# Fitting a nanobody to the helices of Csm2

How does a binder cover a greasy patch while accommodating the charges around it? That is the problem posed by the CRISPR system Cms protein Csm2 from Chromatiaceae, whose helices present methionines and aromatic rings among acidic residues and lysines. All structures and binding verdicts here come from computation, with no experiment behind them.

Target sequence: MDLSRVRFGANLEAQLFNEVAQRCAKTISESNQRCNKPSQLRRFYDELLMWVAKVEQAPERFAEYRPFILMLNAKAAYAKGRDLVDANFVALLNHCLRQAEDAKTLGQVKLFLEAFLGFYKAERPREN

Starting nanobody: DVQLVESGGGLVQPGGSLRLSCAASGFTFSTAEMSWFRQAPGKEREFIGAIIADPDFTYYADSEKGRFTISRDNSKNTLYLQMNSLRPEDTAVYYCAAIKIEFRRNPTVKMYWGQGTLVTVSS

In silico complex, binder last:
């Protein structure tokens, strides 16, 4: 899976939250129909939102929260071992979360995954 | 009341091993996400690893892979950190932490910390 355009920081590509997110959603929707149900992928986003809220309340405490944000990677690897998600989703999540180095980049990751899930629902519209 | 009490710290020679314990009370231990951190003098608190319940799955910081093992005993409400091949750079106060994530009413994350146990690695 090509993640080279999924980049966060100071200079965002104009298509990051559109074409780039849509391509990721299409690739993952097609990679394994037996896993990656929209509800499974949404659980990771929902947990991320709780950490985003904590960071927004106290950006200076980001370093304290970062290990638990990154622990979502461990939870995704566990879910992959249970055939709930596949290697492509785990790679996307890891690539995004490793770039969340402060409140700003965490917010960008949140927006990207929100866009991704929106496109993903469109790819698998009758699944939970 | 959530309480976390670390023990098992002490002086150990380089290359030695040490097992730390964290006695937990005031929450459902078997379903909790538990973790270990350390803080060397003058440094920021550093993540070591975590254990996630149902079934137990462990996650480690990249820098600590291979030397440290996290486990727990639900019958004793105790979290463990087995440390092998200790180096002087491992000298720190070691903390356990519990994470409670609630999705139901007001989705919230709460973190609870122990008071720490000192590990000194010295010749």
């Amino acid at each position: 899976m090509d993640l080279s355009r999924v980049r966060f920081g100071a200079n965002l590509e104009a298509q990051l939250f559109n074409e780039v997110a849509q391509r990721c959603a299409k690739t993952i929707s097609e990679s394994n129909q037996r896993c990656n149900k929209p509800s499974q992928l949404r659980r990771f986003y929902d947990e991320l939102l709780m950490w985003v809220a904590k960071v927004e309340q106290a950006p200076e405490r980001f370093a304290e929260y970062r290990p638990f944000i990154l622990m979502l990677n461990a939870k995704a690897a566990y879910a992959k071992g249970r055939d709930l998600v596949d290697a492509n989703f785990v790679a996307l999540l890891n690539h995004c979360l490793r770039q969340a180095e402060d409140a700003k980049t965490l917010g960008q990751v949140k927006l990207f995954l929100e866009a991704f899930l929106g496109f993903y629902k469109a790819e698998r519209p009758r699944e939970n | 009341d959530v309480q976390l009490v670390e023990s098992g710290g002490g002086l150990v020679q380089p290359g030695g091993s040490l097992r730390l314990s964290c006695a937990a009370s005031g929450f459902t231990f078997s379903t909790a996400e538990m973790s270990w951190f350390r803080q060397a003098p003058g440094k920021e608190r550093e993540f070591i690893g975590a254990i996630i319940a149902d079934p137990d799955f462990t996650y480690y910081a990249d820098s600590e892979k291979g030397r440290f093992t996290i486990s727990r005993d639900n019958s004793k409400n105790t979290l463990y950190l087995q440390m092998n091949s200790l180096r002087p750079e491992d000298t720190a106060v070691y903390y356990c932490a519990a994470i409670k994530i609630e999705f139901r009413r007001n989705p919230t994350v709460k973190m609870y910390w122990g008071q720490g146990t000192l590990v000194t690695v010295s010749s």

Numbering runs sequentially along each chain, without an antibody scheme. Residues belong to the nanobody unless identified as the target's. Each trial mutates the incumbent, the best design so far, and is judged against it.

## Trial 1: isoleucine 99 to methionine, isoleucine 101 to glutamate

In CDR3, Ile99 rests against target Trp51 and Phe68, and Ile101 against target Met50. What do flexibility and charge do here?

Result: The variant ranks worse and cannot be placed confidently. Charge may suit this nonpolar patch poorly, but either mutation could be responsible.

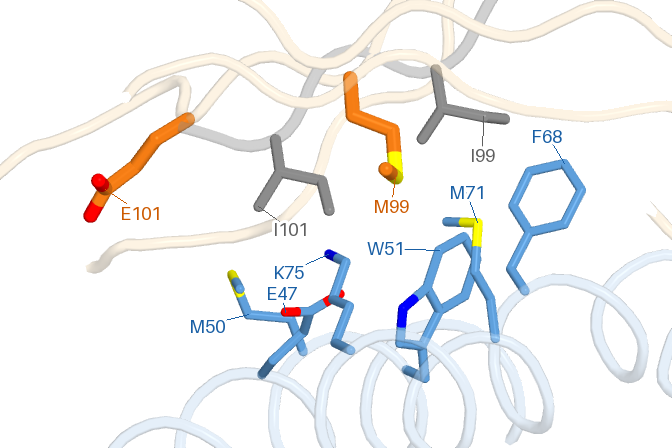
Isoleucine 99 to methionine and isoleucine 101 to glutamate (old gray, new orange), with target Met50, Trp51 and Phe68 (blue). Here and below, any dashes link polar atoms that lie close in one sampled model; the text follows the consensus of the predictions, so the two can differ.

## Trial 2: proline 55 to threonine, methionine 111 to isoleucine

Pro55 in CDR2 touches target Tyr78, while Met111 in CDR3 spans target Trp51, Glu64, Tyr65 and Phe68. Do branched replacements suit them?

Result: The predicted effect is positive, and both are kept. Thr55 still meets target Tyr78, and Ile111 retains its aromatic partners while leaving target Glu64. A less flexible hydrocarbon may fit those rings well, though neither mutation is tested alone.

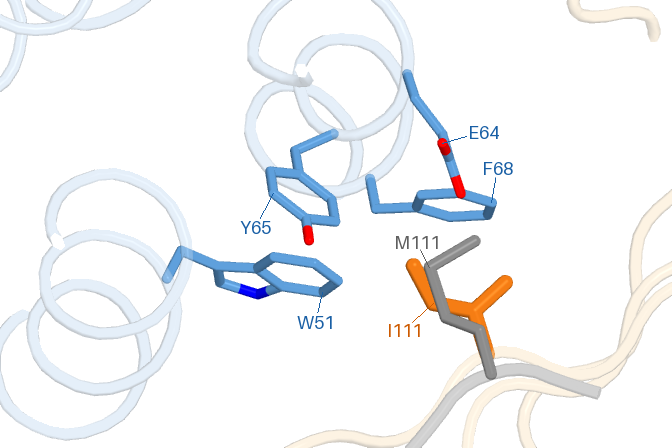
Methionine 111 to isoleucine, with target Trp51, Tyr65 and Phe68.

## Trial 3: isoleucine 101 to phenylalanine

Ile101 now lies against target Glu47 and Met50. Is there room for a ring?

Result: This design is superior by the score and becomes the incumbent. Phe101 keeps those neighbors and also reaches target Trp51, as does Ile99, which leaves target Met71. The ring probably fills space that isoleucine leaves open.

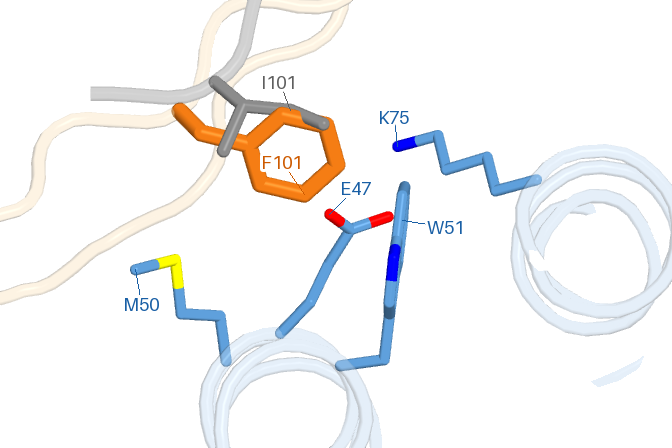
Isoleucine 101 to phenylalanine, with target Glu47, Met50 and Trp51.

## Trial 4: proline 107 to phenylalanine, isoleucine 111 to tyrosine

Pro107 touches target Met50, and Ile111 sits among target Trp51, Tyr65 and Phe68. What about more rings in CDR3?

Result: The pair is computed to be highly unfavorable, with no reliable binding geometry. Crowding at 111 or losing proline's backbone constraint could explain it.

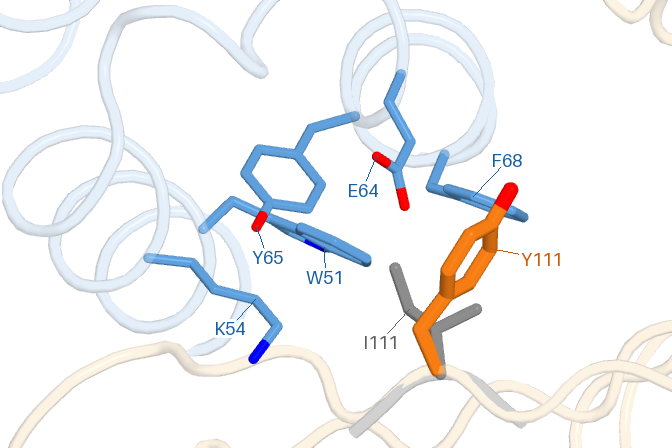
Isoleucine 111 to tyrosine, overlaid on the earlier pose, with target Trp51, Tyr65 and Phe68.

## Trial 5: glutamate 33 to tryptophan, valine 109 to tryptophan

CDR1's Glu33 forms a salt bridge with target Lys75, close to the like charge of target Glu47. CDR3's Val109 contacts target Met50, Trp51 and Lys54, with a backbone hydrogen bond to that lysine. Can tryptophans serve instead?

Result: A much weaker binder is expected, and its placement is uncertain. Removing the bridging charge and overfilling position 109 are both plausible causes.

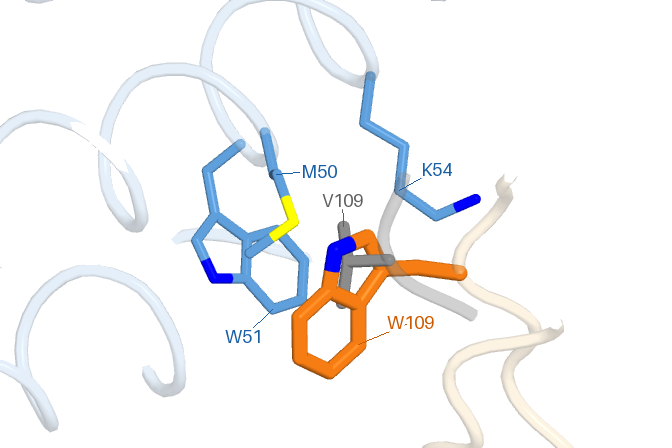
Valine 109 to tryptophan, with target Met50, Trp51 and Lys54.

## Trial 6: phenylalanine 57 to valine

Phe57 in CDR2 covers target Ala74 and Tyr78. How much does its size matter?

Result: The ranking is essentially unchanged, so Phe57 stays. Val57 reaches only target Tyr78, suggesting that the alanine contact contributes little.

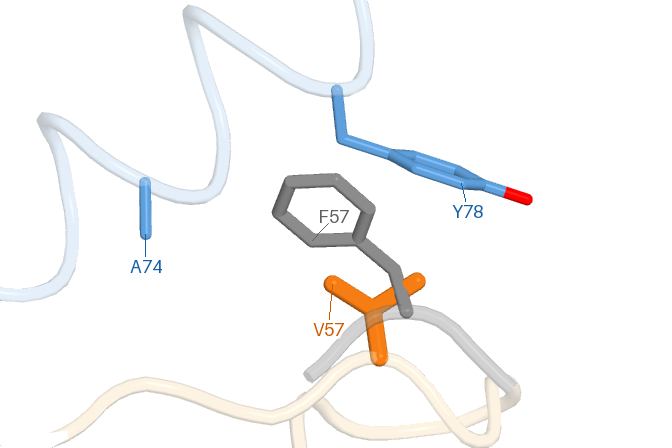
Phenylalanine 57 to valine, with target Ala74 and Tyr78.

## Trial 7: valine 109 to tyrosine

Val109 nestles against target Met50, Trp51 and Lys54. What does a ring bearing a hydroxyl offer?

Result: The predicted effect is strongly negative. Tyr109 hydrogen-bonds to target Glu47 and keeps the backbone bond, but loses packing against target Met50 and Lys54. Phe101 also loses target Trp51, and Phe103 loses target Met50, so the bulk probably displaces its neighbors.

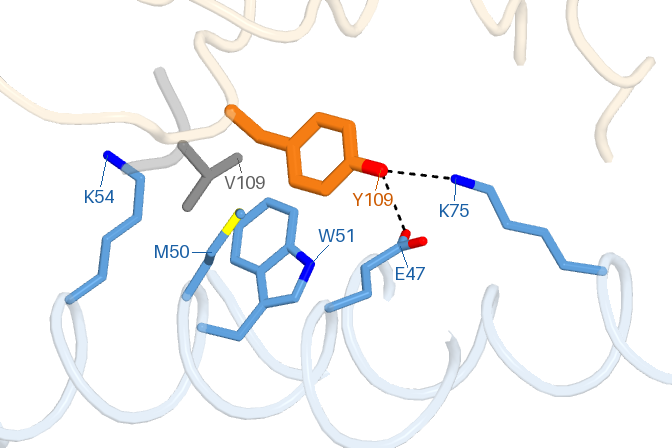
Valine 109 to tyrosine, with target Glu47, Met50 and Trp51.

## Trial 8: phenylalanine 101 to proline, isoleucine 111 to leucine

Phe101 meets target Glu47, Met50 and Trp51, while Ile111 meets target Trp51, Tyr65 and Phe68. Will other nonpolar shapes do?

Result: The variant is inferior by the score. Pro101 makes no lasting contact, and Leu111 trades target Trp51 for Glu64. Lost packing likely outweighs a new hydrogen bond from Trp113 to target Glu64.

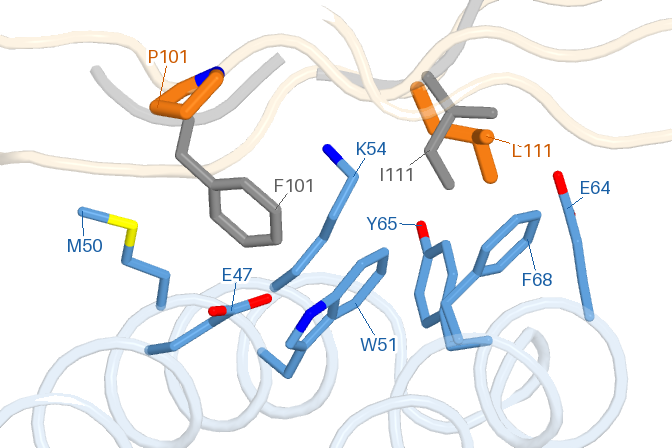
Phenylalanine 101 to proline and isoleucine 111 to leucine, with target Met50, Trp51 and Phe68.

## Trial 9: glutamate 102 to valine, threonine 108 to isoleucine

Both CDR3 residues only graze target Met50. Does making them greasier matter?

Result: The predicted effect is neutral, and the incumbent stands. Ile111 gains target Lys54, but Val102 has no stable partner and Ile108 remains marginal. Both mutated positions seem peripheral.

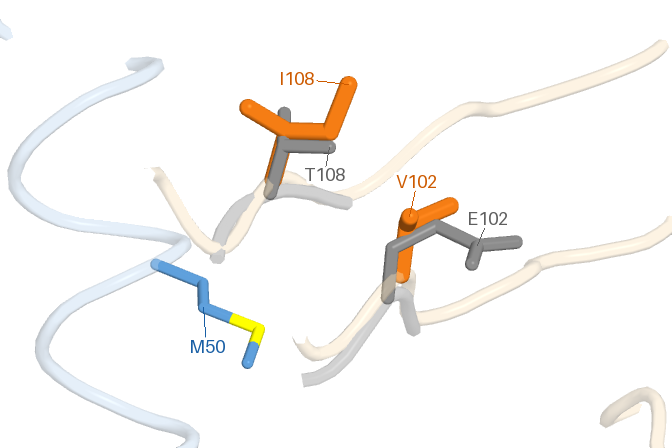
Glutamate 102 to valine and threonine 108 to isoleucine, with target Met50.

## Trial 10: valine 109 to glutamate, isoleucine 111 to phenylalanine

Both residues touch target Trp51, with Val109 also against target Lys54 and Ile111 against target Phe68. Can an acid pair with the lysine, and a ring with the rings?

Result: This design ranks far worse and yields no trustworthy complex. Buried charge at 109 or excess bulk at 111 may be the cause.

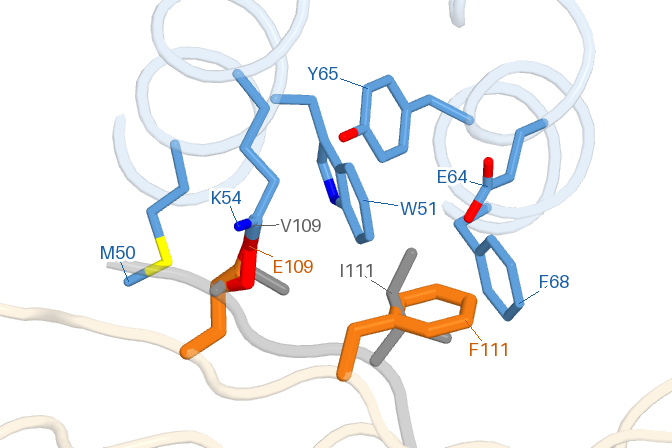
Valine 109 to glutamate and isoleucine 111 to phenylalanine, with target Trp51, Lys54 and Phe68.

## Trial 11: phenylalanine 103 to tryptophan, proline 107 to arginine

These CDR3 residues both lean on target Met50. How do a broader ring and a positive charge fare?

Result: They are computed to be favorable and carry forward. Both keep that contact, while Trp103 extends to target Asp46 and Glu47, and Arg107 forms a salt bridge with target Asp46. Engaging this acidic edge probably helps, although the credit cannot be divided.

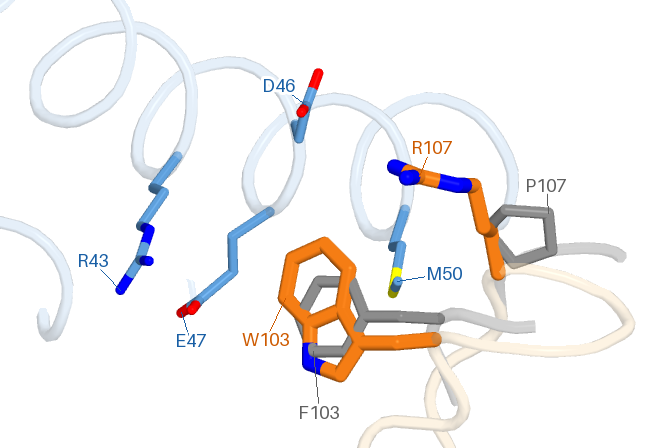
Phenylalanine 103 to tryptophan and proline 107 to arginine, with target Asp46, Glu47 and Met50.

## Trial 12: alanine 97 to phenylalanine, phenylalanine 101 to tyrosine

Ala97 brushes target Phe68, and Phe101 lies across target Glu47, Met50 and Trp51. What follows from enlarging both?

Result: The predicted effect is sharply negative. Tyr101 hydrogen-bonds to target Glu47 and Trp51, and Phe97 presses on target Phe68, but Ile111 and Trp113 lose that ring. The new contacts may displace more valuable packing.

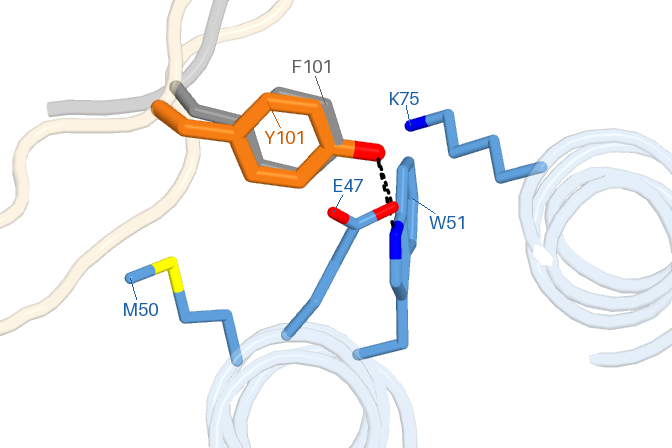
Phenylalanine 101 to tyrosine, with target Glu47, Met50 and Trp51.

## Trial 13: tyrosine 59 to arginine, valine 109 to tyrosine

CDR2's Tyr59 touches target Ala74, and Val109 still meets target Met50, Trp51 and Lys54. Does the revised CDR3 receive tyrosine differently?

Result: By the score, the variant is far inferior. Arg59 keeps target Ala74 and Tyr109 reaches target Glu47, but Phe101 loses target Glu47 and Trp51, and Trp103 loses target Asp46. As in trial 7, crowding seems likely.

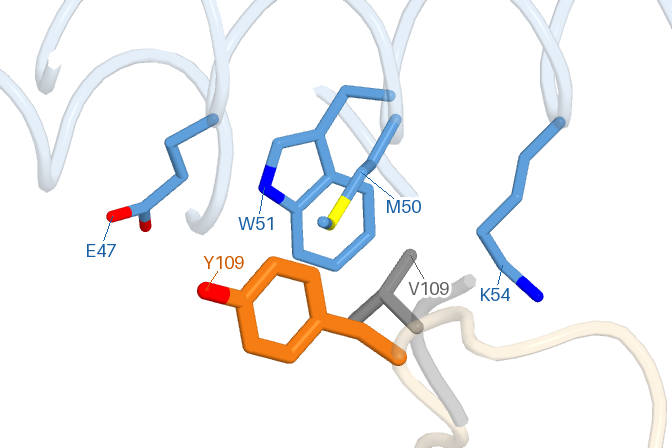
Valine 109 to tyrosine, with target Glu47, Trp51 and Lys54.

## Trial 14: serine 30 to asparagine, phenylalanine 57 to valine

Ser30 in CDR1 has no regular partner, whereas Phe57 contacts target Ala74 and Tyr78. What does this combination do?

Result: It ranks about level, and neither mutation is kept. Asn30 stays uninvolved, Val57 gives up target Ala74, and Tyr59 gains target Met71. The ring at 57 again appears dispensable.

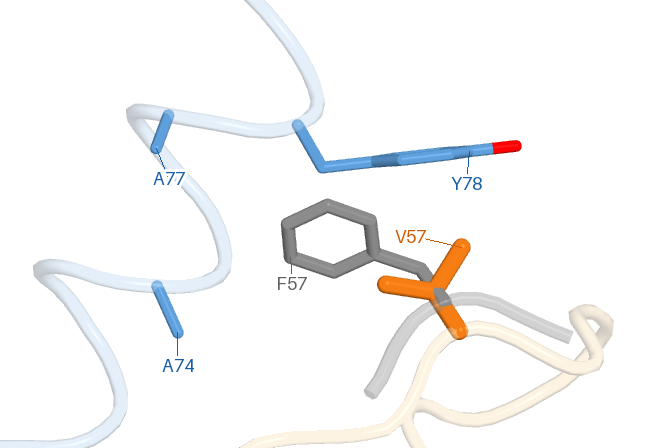
Phenylalanine 57 to valine, with target Ala74, Ala77 and Tyr78.

## Trial 15: phenylalanine 29 to leucine, glutamate 33 to aspartate

Phe29 makes no sustained target contact. Glu33 touches target Met71 and bridges to target Lys75. What happens when these CDR1 residues shrink?

Result: The variant is expected to be a stronger binder and becomes the incumbent. Leu29 remains disengaged, and Asp33 keeps the salt bridge, still near target Glu47. Trp113 gains a hydrogen bond to target Glu64, while some packing disappears elsewhere. These contacts do not clearly explain the gain.

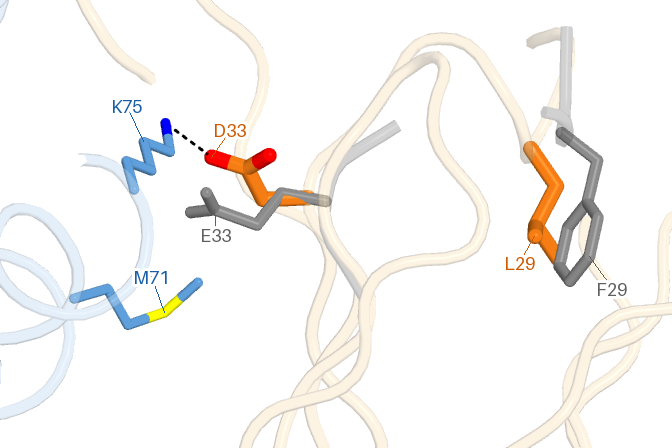
Phenylalanine 29 to leucine and glutamate 33 to aspartate, with target Met71 and Lys75.

## Trial 16: phenylalanine 57 to valine, isoleucine 99 to valine

Phe57 rests on target Ala74 and Tyr78, and Ile99 on target Trp51 and Phe68. What does trimming both change?

Result: The computed outcome is a near tie, so the incumbent remains. Val57 keeps target Tyr78 and Val99 keeps its aromatic partners, which may be all the packing needed here.

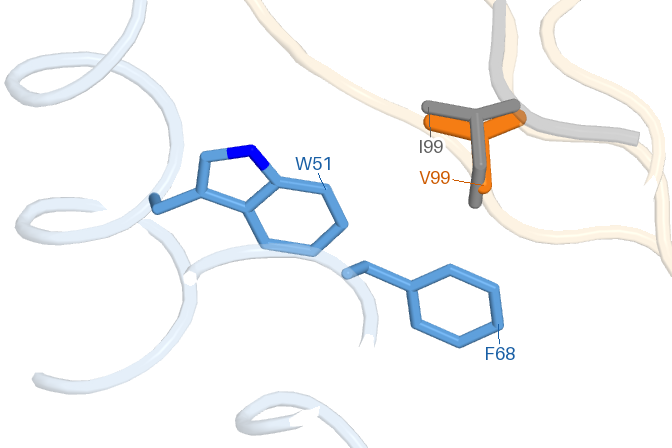
Isoleucine 99 to valine, with target Trp51 and Phe68.

## What does Csm2 want from a binder?

The best design comes from trial 15, carrying Leu29, Asp33, Thr55, Phe101, Trp103, Arg107 and Ile111. It ranks far better than the start, and its interface is confidently predicted.

Final sequence: DVQLVESGGGLVQPGGSLRLSCAASGFTLSTADMSWFRQAPGKEREFIGAIIADTDFTYYADSEKGRFTISRDNSKNTLYLQMNSLRPEDTAVYYCAAIKFEWRRNRTVKIYWGQGTLVTVSS

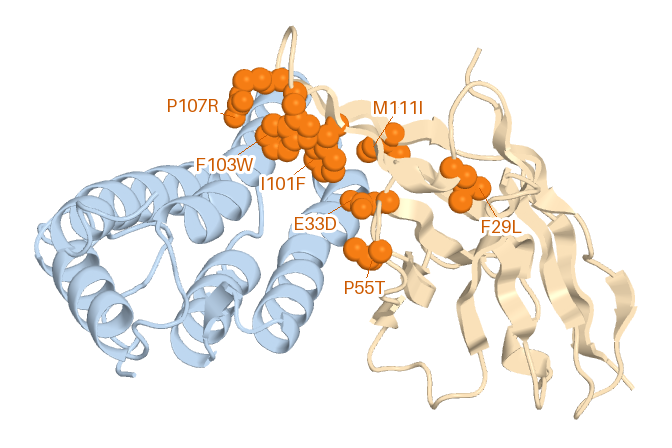
The final complex, with the target pale blue, the binder pale orange and mutated side chains as orange spheres.

The predictions favor a closely fitted, largely nonpolar CDR3 over target Met50, Trp51 and Phe68. That means phenylalanine at 101, the only gain traced to a single mutation, alongside compact branched residues: isoleucine or valine at 99, valine at 109 and isoleucine at 111. Framework Phe37 and Trp113 help cover target Phe68.

At the edges, they favor Trp103 and Arg107 together beside target Asp46, and an acid at 33 facing target Lys75. CDR2 covers target Met71, Ala74 and Tyr78, accepting either phenylalanine or valine at 57.

They disfavor bulk at 109 and, on evidence from paired mutations only, charge at 101 or 109, proline or tyrosine at 101, and rings at 97 or 111. In these models, a new hydrogen bond does not repay lost packing at the center of the site.